Scientist: How does a binder cover a largely greasy helical surface while accommodating the charges around its edge? That is the problem posed by this HTH arsR-type domain-containing protein from Nitrososphaerota.

The target sequence is: MIPEQKIAELSNIFNALGNETRLKILLIASQNDRPLHIKAYARLLKKRYSAVYRHISILHRAGLVTIYEVGRSRVVALRKGLDIGTLIRALASVGIITDE

The starting minibinder, 88 residues long, is: SAEEFENKALNALRNIFKEKGVEDKEVLEASEKLIRRAFEEAKKKAKSGKEFRNLAANFLIRFFGFLIYIIAFEPEEGFAFIKEVAKQ

Predicted structure:
């Protein structure tokens, strides 16, 4: 029997992935060898900093990304071991996203 | 077609399991069942083919992302969760 706390954690991960902007953040994170500033995500996604910060916080709470402070800036790294490449290929094979 | 989209989703699922070396047939069968269930629910809810595709796609993004996460970090409890939800 799965502990109730673990069910909540797994459900949270499932729900964190249910947003187009959050998927794009994970994609950008997977394509960059160095962590990017949150400001860079806002620029790339053409969204307000506060909106992007909120999405990143949801991903962070779900354990999908790590947030670092480097000087006065906050940078975002993909959680080590998360195979976003396989996710992207699966979604492309179904036709949900365009393969690059 | 809706049937073609579902077949692509099931094939993508099988390819994830193959790429990640997941050999548990019960988890695969449970995962296939959950995808089929989600597509049936999307068909019932959707008022257009476009809405159906959006509902099904949103589920697949969540489910495939969830699979990648649990395979990497929580395989024992994650697979048990999939099997349990599929029994409902």
């Amino acid at each position: 029997m799965i502990p109730e706390q673990k069910i909540a954690e797994l459900s949270n991960i499932f729900n964190a992935l249910g947003n187009e902007t959050r998927l794009k953040i994970l994609l950008i994170a997977s394509q960059n060898d160095r962590p990017l500033h949150i400001k860079a995500y806002a620029r790339l996604l053409k969204k307000r900093y506060s909106a992007v910060y909120r999405h990143i916080s949801i991903l962070h709470r779900a354990g999908l990304v790590t947030i670092y402070e480097v000087g006065r800036s906050r940078v975002v790294a993909l959680r080590k071991g998360l195979d976003i490449g396989t996710l992207i290929r699966a979604l492309a094979s179904v036709g949900i996203i365009t393969d690059e | 077609s809706a049937e073609e989209f579902e077949n692509k989703a099931l094939n993508a699922l099988r390819n994830i399991f193959k790429e990640k070396g997941v050999e548990d047939k019960e988890v695969l069968e449970a995962s296939e069942k959950l995808i089929r269930r989600a597509f049936e629910e999307a068909k019932k809810k959707a008022k257009s083919g476009k809405e159906f595709r959006n509902l099904a796609a949103n589920f697949l993004i969540r489910f495939f992302g969830f699979l990648i996460y649990i395979i990497a970090f929580e395989p024992e409890e994650g697979f048990a969760f999939i099997k349990e939800v599929a029994k409902q």

Colleague: Every complex here is modeled, and every binding outcome is a prediction, not a measurement. Each binder mutant is compared with the parent, the best design so far, which stays until a mutant replaces it.

Scientist: What does E19V/F64R do?

Colleague: In binder helix 1, Glu19 hydrogen-bonds to target Thr86 and forms a salt bridge with Arg89. Phe64, in binder helix 3, rests on target Ala90. Predicted affinity falls sharply. No reliable pose emerges, so the new contacts are unknown. Burying arginine could be costly, as could putting a beta-branched valine in a helix.

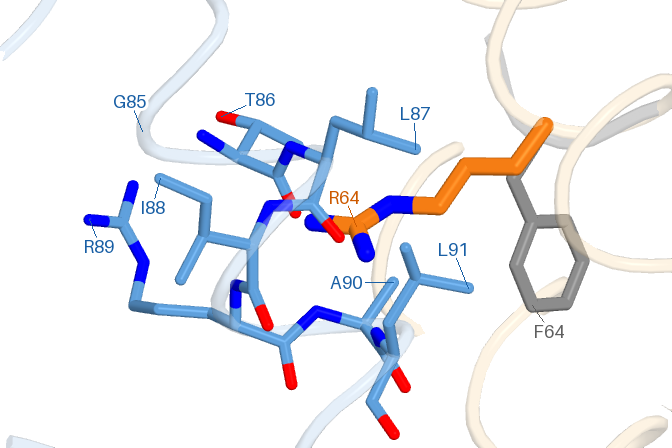
F64R is overlaid on the parent's pose, with the old side chain gray, the new one orange, and target residues including Leu87, Ala90 and Leu91 blue. The close-ups each come from a single predicted structure, whose polar contacts are dashed; the description keeps to bonds found in a majority of the models.

Scientist: And K8P/R62E?

Colleague: Lys8 in helix 1 touches target Val94, and Arg62 in helix 3 lies against target Phe14, Leu17 and Gly18. Here predicted affinity falls. Proline still meets Val94, but glutamate misses Leu17. Proline may distort the helix, or the shorter glutamate may cover its patch less well.

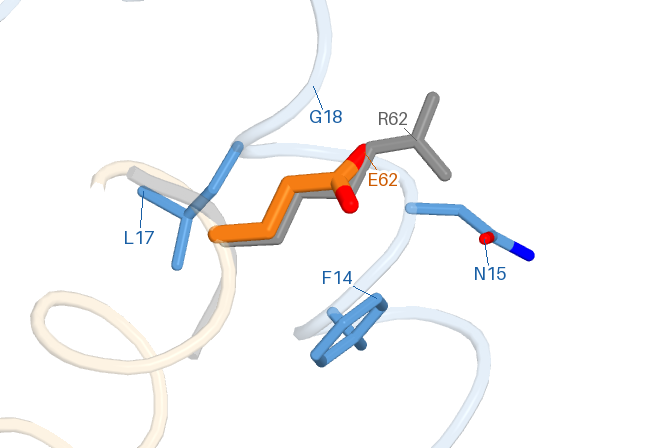
R62E is shown beside target Phe14, Leu17 and Gly18.

Scientist: What about L60M/G78L?

Colleague: Leu60 in helix 3 contacts target Ile96, while Gly78 in helix 4 just grazes target Leu10. The pair brings a fall in predicted affinity. Methionine keeps Ile96, but the new leucine finds no lasting partner. Binder Phe63 and Ala80 also lose target Phe14 and Ile2, respectively, so bulk at position 78 may disturb nearby packing.

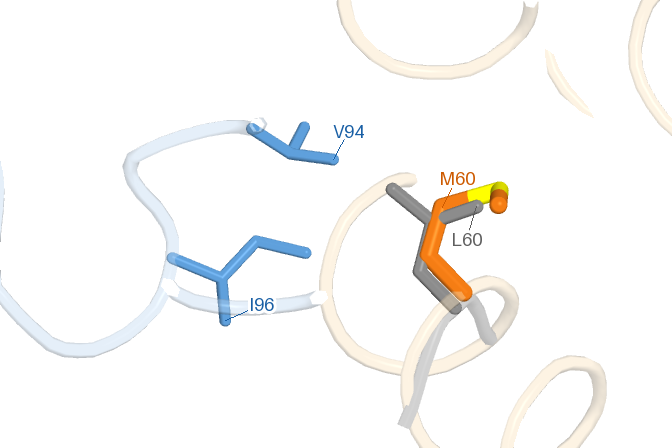
L60M appears with target Val94 and Ile96.

Scientist: How does F66Y/E77N fare?

Colleague: Phe66 in helix 3 covers target Leu10, Ile13 and Phe14, and Glu77 in helix 4 forms a salt bridge with target Lys6. Predicted affinity is about the same. Tyrosine keeps Leu10 and Phe14, while asparagine touches Lys6 without pairing charges. Binder Glu74 now also leans against that lysine, perhaps compensating.

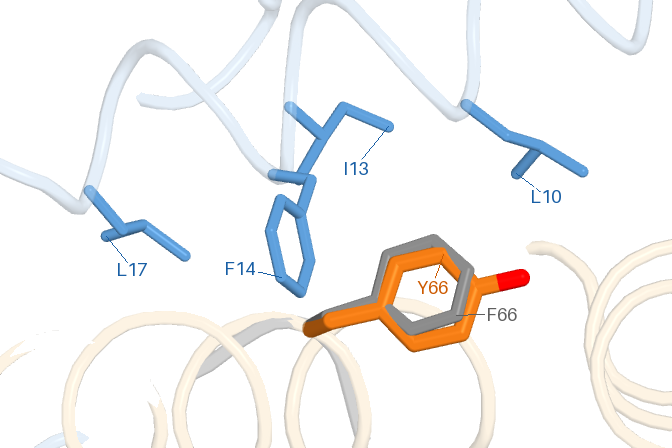
F66Y is drawn with target Leu10, Ile13 and Phe14.

Scientist: What happens with F73L/E74D?

Colleague: Phe73, at the end of helix 3, lies along the target loop from Arg79 to Leu82. Glu74, in the adjoining binder loop, pairs with target Lys6. Predicted affinity hardly moves. Aspartate preserves the salt bridge, and leucine reaches only Arg79, suggesting that full coverage of the target loop is dispensable.

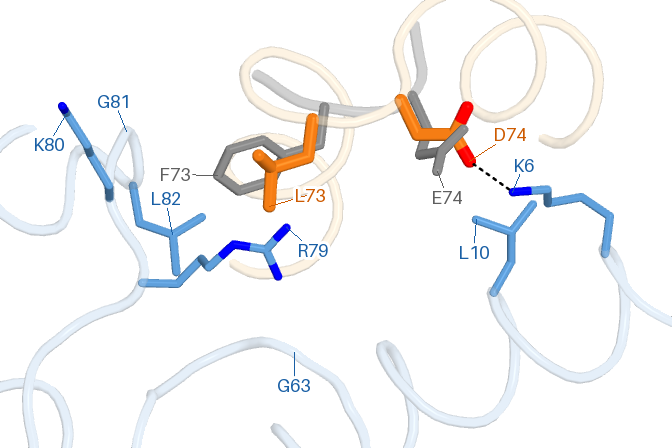
F73L/E74D is shown with target residues including Lys6 and Arg79 through Leu82.

Scientist: And F5L/R53L?

Colleague: Phe5 in helix 1 meets target Val94, and Arg53 in helix 3 hydrogen-bonds to the backbone of target Gly95. Predicted affinity holds steady. Leu5 retains Val94, while Leu53 has no stable contact. An exposed hydrogen bond may be worth little, since water can replace it.

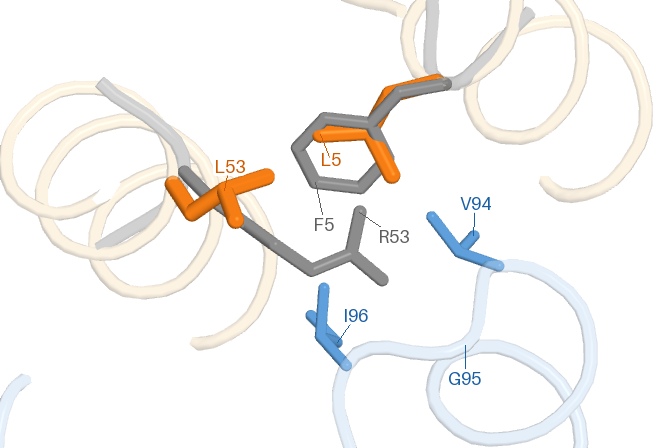
F5L/R53L appears beside target Val94, Gly95 and Ile96.

Scientist: What comes of L60I/A80D?

Colleague: Leu60 sits against target Ile96, and Ala80 in helix 4 against target Ile2. There is little change in predicted affinity. Both replacements keep those partners. Isoleucine preserves the hydrophobic character, and aspartate may keep its charge in water near the end of the target chain.

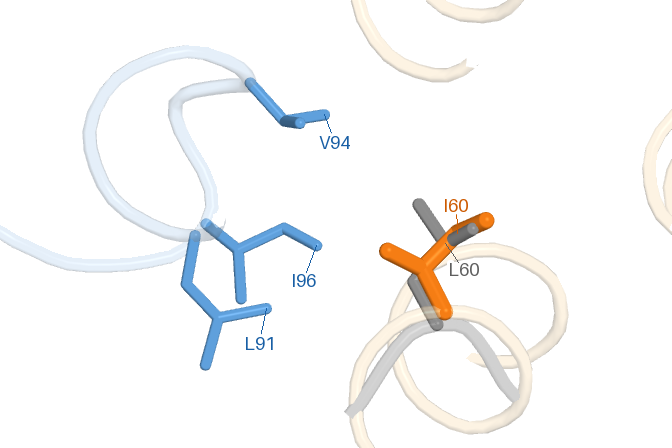
L60I is drawn with target Leu91, Val94 and Ile96.

Scientist: What about L60R/F73W?

Colleague: These replace the leucine on target Ile96 and the phenylalanine along target Arg79 to Leu82. Predicted affinity falls steeply, and the complex is too uncertain to assign contacts. A charge beside a hydrophobic patch or an oversized ring against the loop could be responsible.

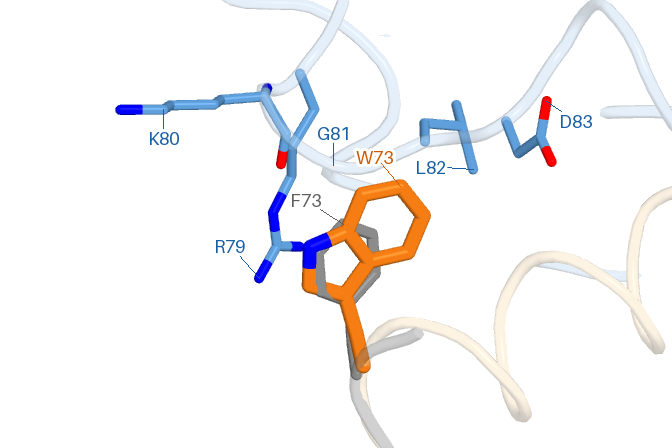
F73W is overlaid on the parent's pose beside target Arg79 through Asp83.

Scientist: How about I68L/A80V?

Colleague: Ile68 in helix 3 touches target Leu82, Asp83, Thr86 and Leu87, and binder Ala80 touches target Ile2. Predicted affinity stays roughly level. Leucine retains Thr86 and Leu87, and valine retains Ile2. A similarly sized hydrophobic side chain apparently suffices at position 68.

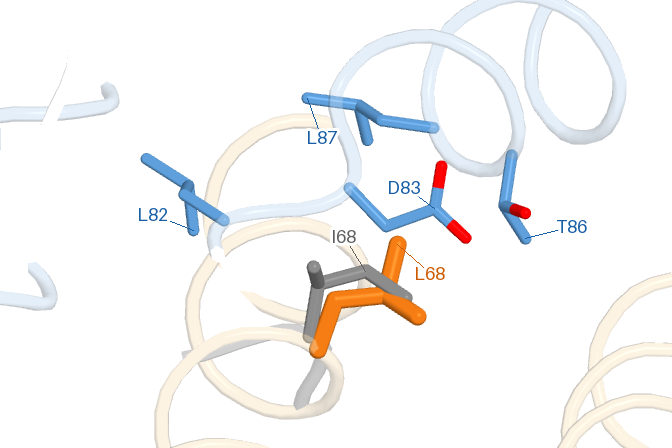
I68L is shown with target Leu82, Asp83, Thr86 and Leu87.

Scientist: And K8R/E74L?

Colleague: Lys8 rests on target Val94, and Glu74 makes its salt bridge with target Lys6. The mutant leaves predicted affinity essentially unchanged. Arginine adds a hydrogen bond to the Val94 backbone, while leucine touches Lys6 without the charge pairing. These effects may cancel, or both may be small.

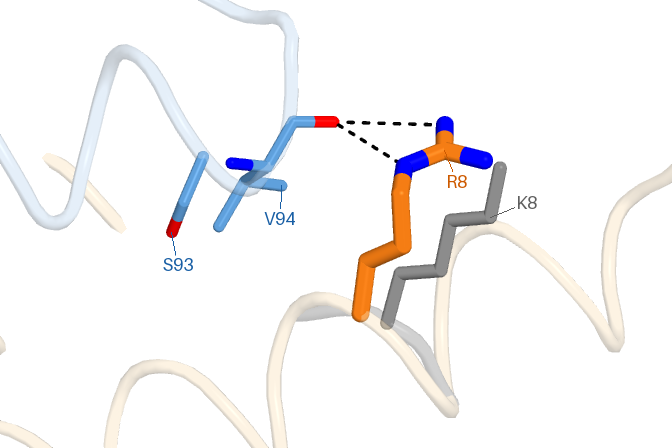
K8R appears with target Ser93 and Val94.

Scientist: What does A57K/A80E do?

Colleague: Ala57 in helix 3 contacts target Ile96, and Ala80 contacts target Ile2. Predicted affinity remains about where it was. Both contacts survive, probably because these longer side chains can offer their carbon stems while leaving their charges in water.

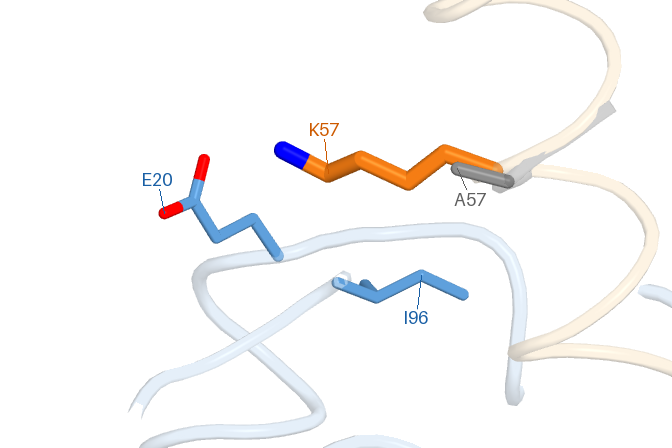
A57K is drawn beside target Glu20 and Ile96.

Scientist: And the pairing F5H/A57K?

Colleague: In the parent, Phe5 meets target Val94 and Ala57 meets target Ile96. Again, predicted affinity barely shifts. Histidine moves to Ile96, while lysine touches target Ile96 and Ile97 and forms a salt bridge with target Glu20. Binder Leu60 and Ile61 lose Ile96, however, so the new contacts may merely replace old ones.

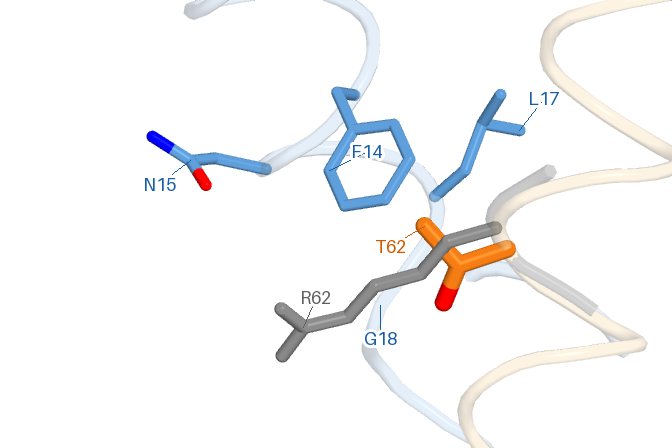
R62T is shown with target Phe14, Leu17 and Gly18.

Scientist: Let me step back to R62T/F73V, which comes just before that pairing and has the same parent. How does it fare?

Colleague: Arg62 covers target Phe14, Leu17 and Gly18, and Phe73 lines the target loop from Arg79 to Leu82. Predicted affinity falls a long way. Threonine keeps arginine's partners and valine reaches only Arg79, while binder Phe59 and Phe63 both lose target Phe14. Two beta-branched residues may unsettle helix 3.

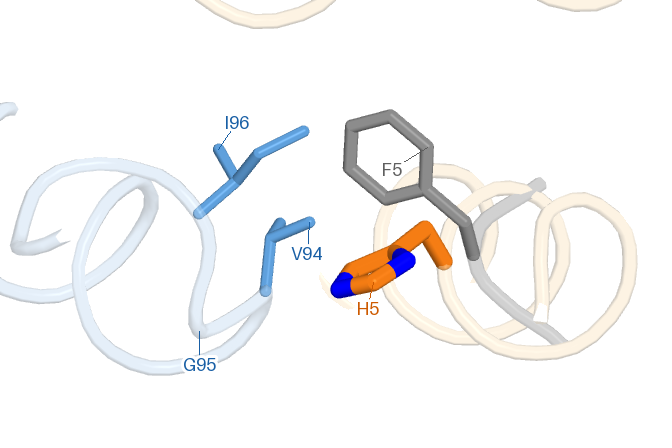
F5H appears with target Val94, Gly95 and Ile96.

Scientist: What happens with F64L/V85T?

Colleague: Phe64 rests on target Ala90, while Val85 in helix 4 has no lasting target contact. Predicted affinity rises, and this mutant becomes the parent. Leucine only brushes target Leu87, Ala90 and Leu91, and threonine stays off the interface. The contacts do not explain the gain, and neither mutation can take the credit alone.

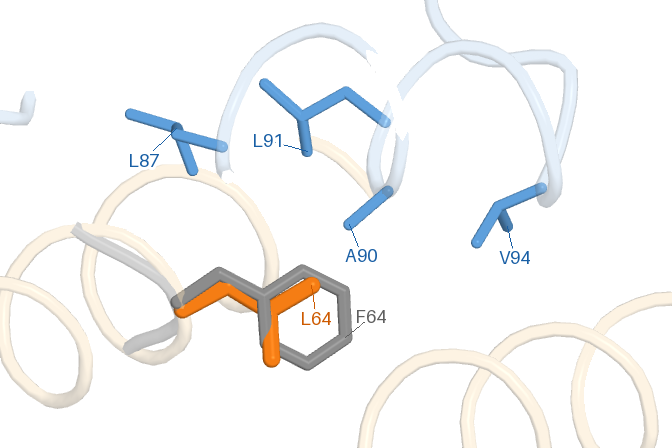
F64L is drawn with target Leu87, Ala90 and Leu91.

Scientist: On that parent, what does E19L/F66M do?

Colleague: Glu19 bonds with target Thr86 and Arg89, but now also sits near the like charge of target Asp83. Phe66 covers target Leu10, Ile13 and Phe14. Predicted affinity rises, so both mutations are carried forward. Leucine lies against Thr86 and methionine against Leu10 and Phe14. Binder Arg62 gains target Leu17, Ile70 gains target Leu10, and Tyr69 hydrogen-bonds to target Glu9. Relief of repulsion may help, as may a flexible methionine that lets its neighbors settle.

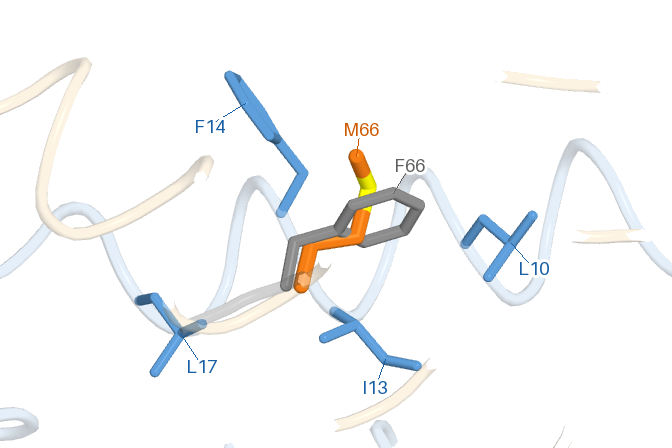
F66M is shown with target Leu10, Ile13 and Phe14.

Scientist: How about L19I/G78A?

Colleague: Leu19 contacts target Thr86, and Gly78 skims target Leu10. The fall in predicted affinity is large. Isoleucine loses steady contact with the target, while alanine presses against Leu10. Beta-branching may suit position 19 poorly, and position 78 may lack room for a side chain. Both ideas fit the earlier mutants containing E19V and G78L, but neither is isolated.

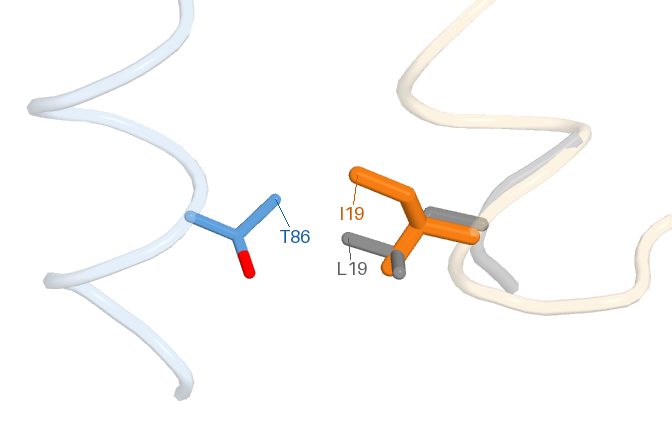
L19I appears beside target Thr86.

Scientist: And V27A/M66G?

Colleague: Val27 in helix 2 makes no regular target contact, and Met66 covers target Leu10 and Phe14. Predicted affinity falls. Alanine likewise stays clear, and glycine scarcely reaches target Phe14 and Leu17. The bond from binder Tyr69 to target Glu9 also disappears. Glycine probably leaves a gap and loosens helix 3, though V27A could weaken the binder's own packing.

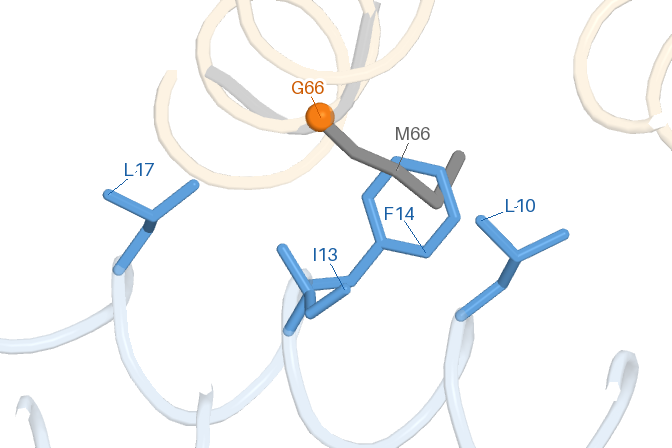
M66G is drawn with target Leu10, Phe14 and Leu17.

Scientist: What about M66F/E77L?

Colleague: Met66 lies on target Leu10 and Phe14, while Glu77 touches target Pro3 and pairs with target Lys6. This mutant's predicted affinity falls. Phenylalanine keeps methionine's partners, and leucine touches Lys6 without a salt bridge. Binder Tyr69 loses target Glu9, and Ile70 loses target Leu10. Since the earlier mutant containing E77N tolerates losing that bridge, the rigid ring may be the problem, although E77L could contribute.

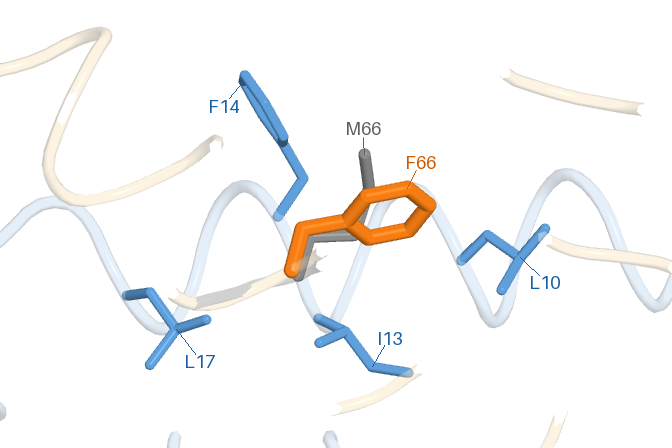
M66F is shown beside target Leu10, Ile13 and Phe14.

Scientist: Which design is best overall?

Colleague: The starting binder with E19L/F64L/F66M/V85T, which has higher predicted affinity than the start and a confidently modeled interface.

Its sequence is: SAEEFENKALNALRNIFKLKGVEDKEVLEASEKLIRRAFEEAKKKAKSGKEFRNLAANFLIRFLGMLIYIIAFEPEEGFAFIKETAKQ

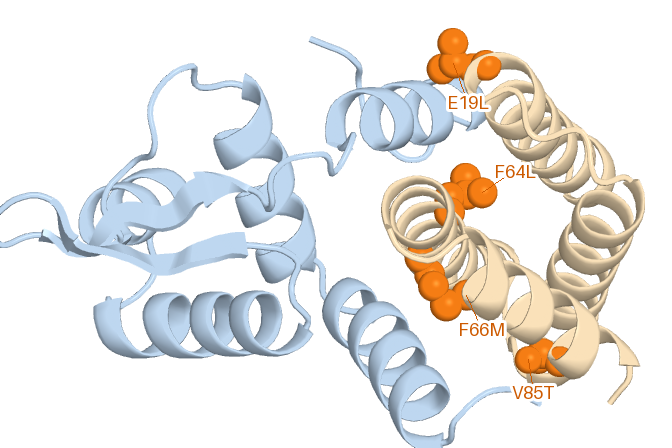
The final complex shows the target in pale blue and the binder in pale orange, with side chains that differ from the start as orange spheres.

Scientist: So what does this target want from a binder?

Colleague: The predictions favor a largely hydrophobic helix 3. Binder Phe59, Arg62, Met66 and Ile70 cover the target patch of Leu10, Phe14 and Leu17, while binder Leu60 and Ile61 meet the patch around target Ile96. Binder Ile68 and Phe73 line the target's stretch from Arg79 to Thr86, and Tyr69 hydrogen-bonds to target Glu9 and Arg79. Helix 1 covers target Thr86, Ala90 and Val94, and helix 4 meets the target's N-terminal region.

They also favor leucine at binder positions 19 and 64, a long side chain such as arginine at 62, flexible methionine at 66, phenylalanine or leucine at 73, and glycine at 78. Positions 5, 53, 57, 74 and 80 look permissive. They disfavor arginine at 60 or 64, beta-branching at 19, 62 or 73, tryptophan at 73, proline at 8 and glycine at 66. Because the mutations come in pairs, each of these single-position preferences remains an inference.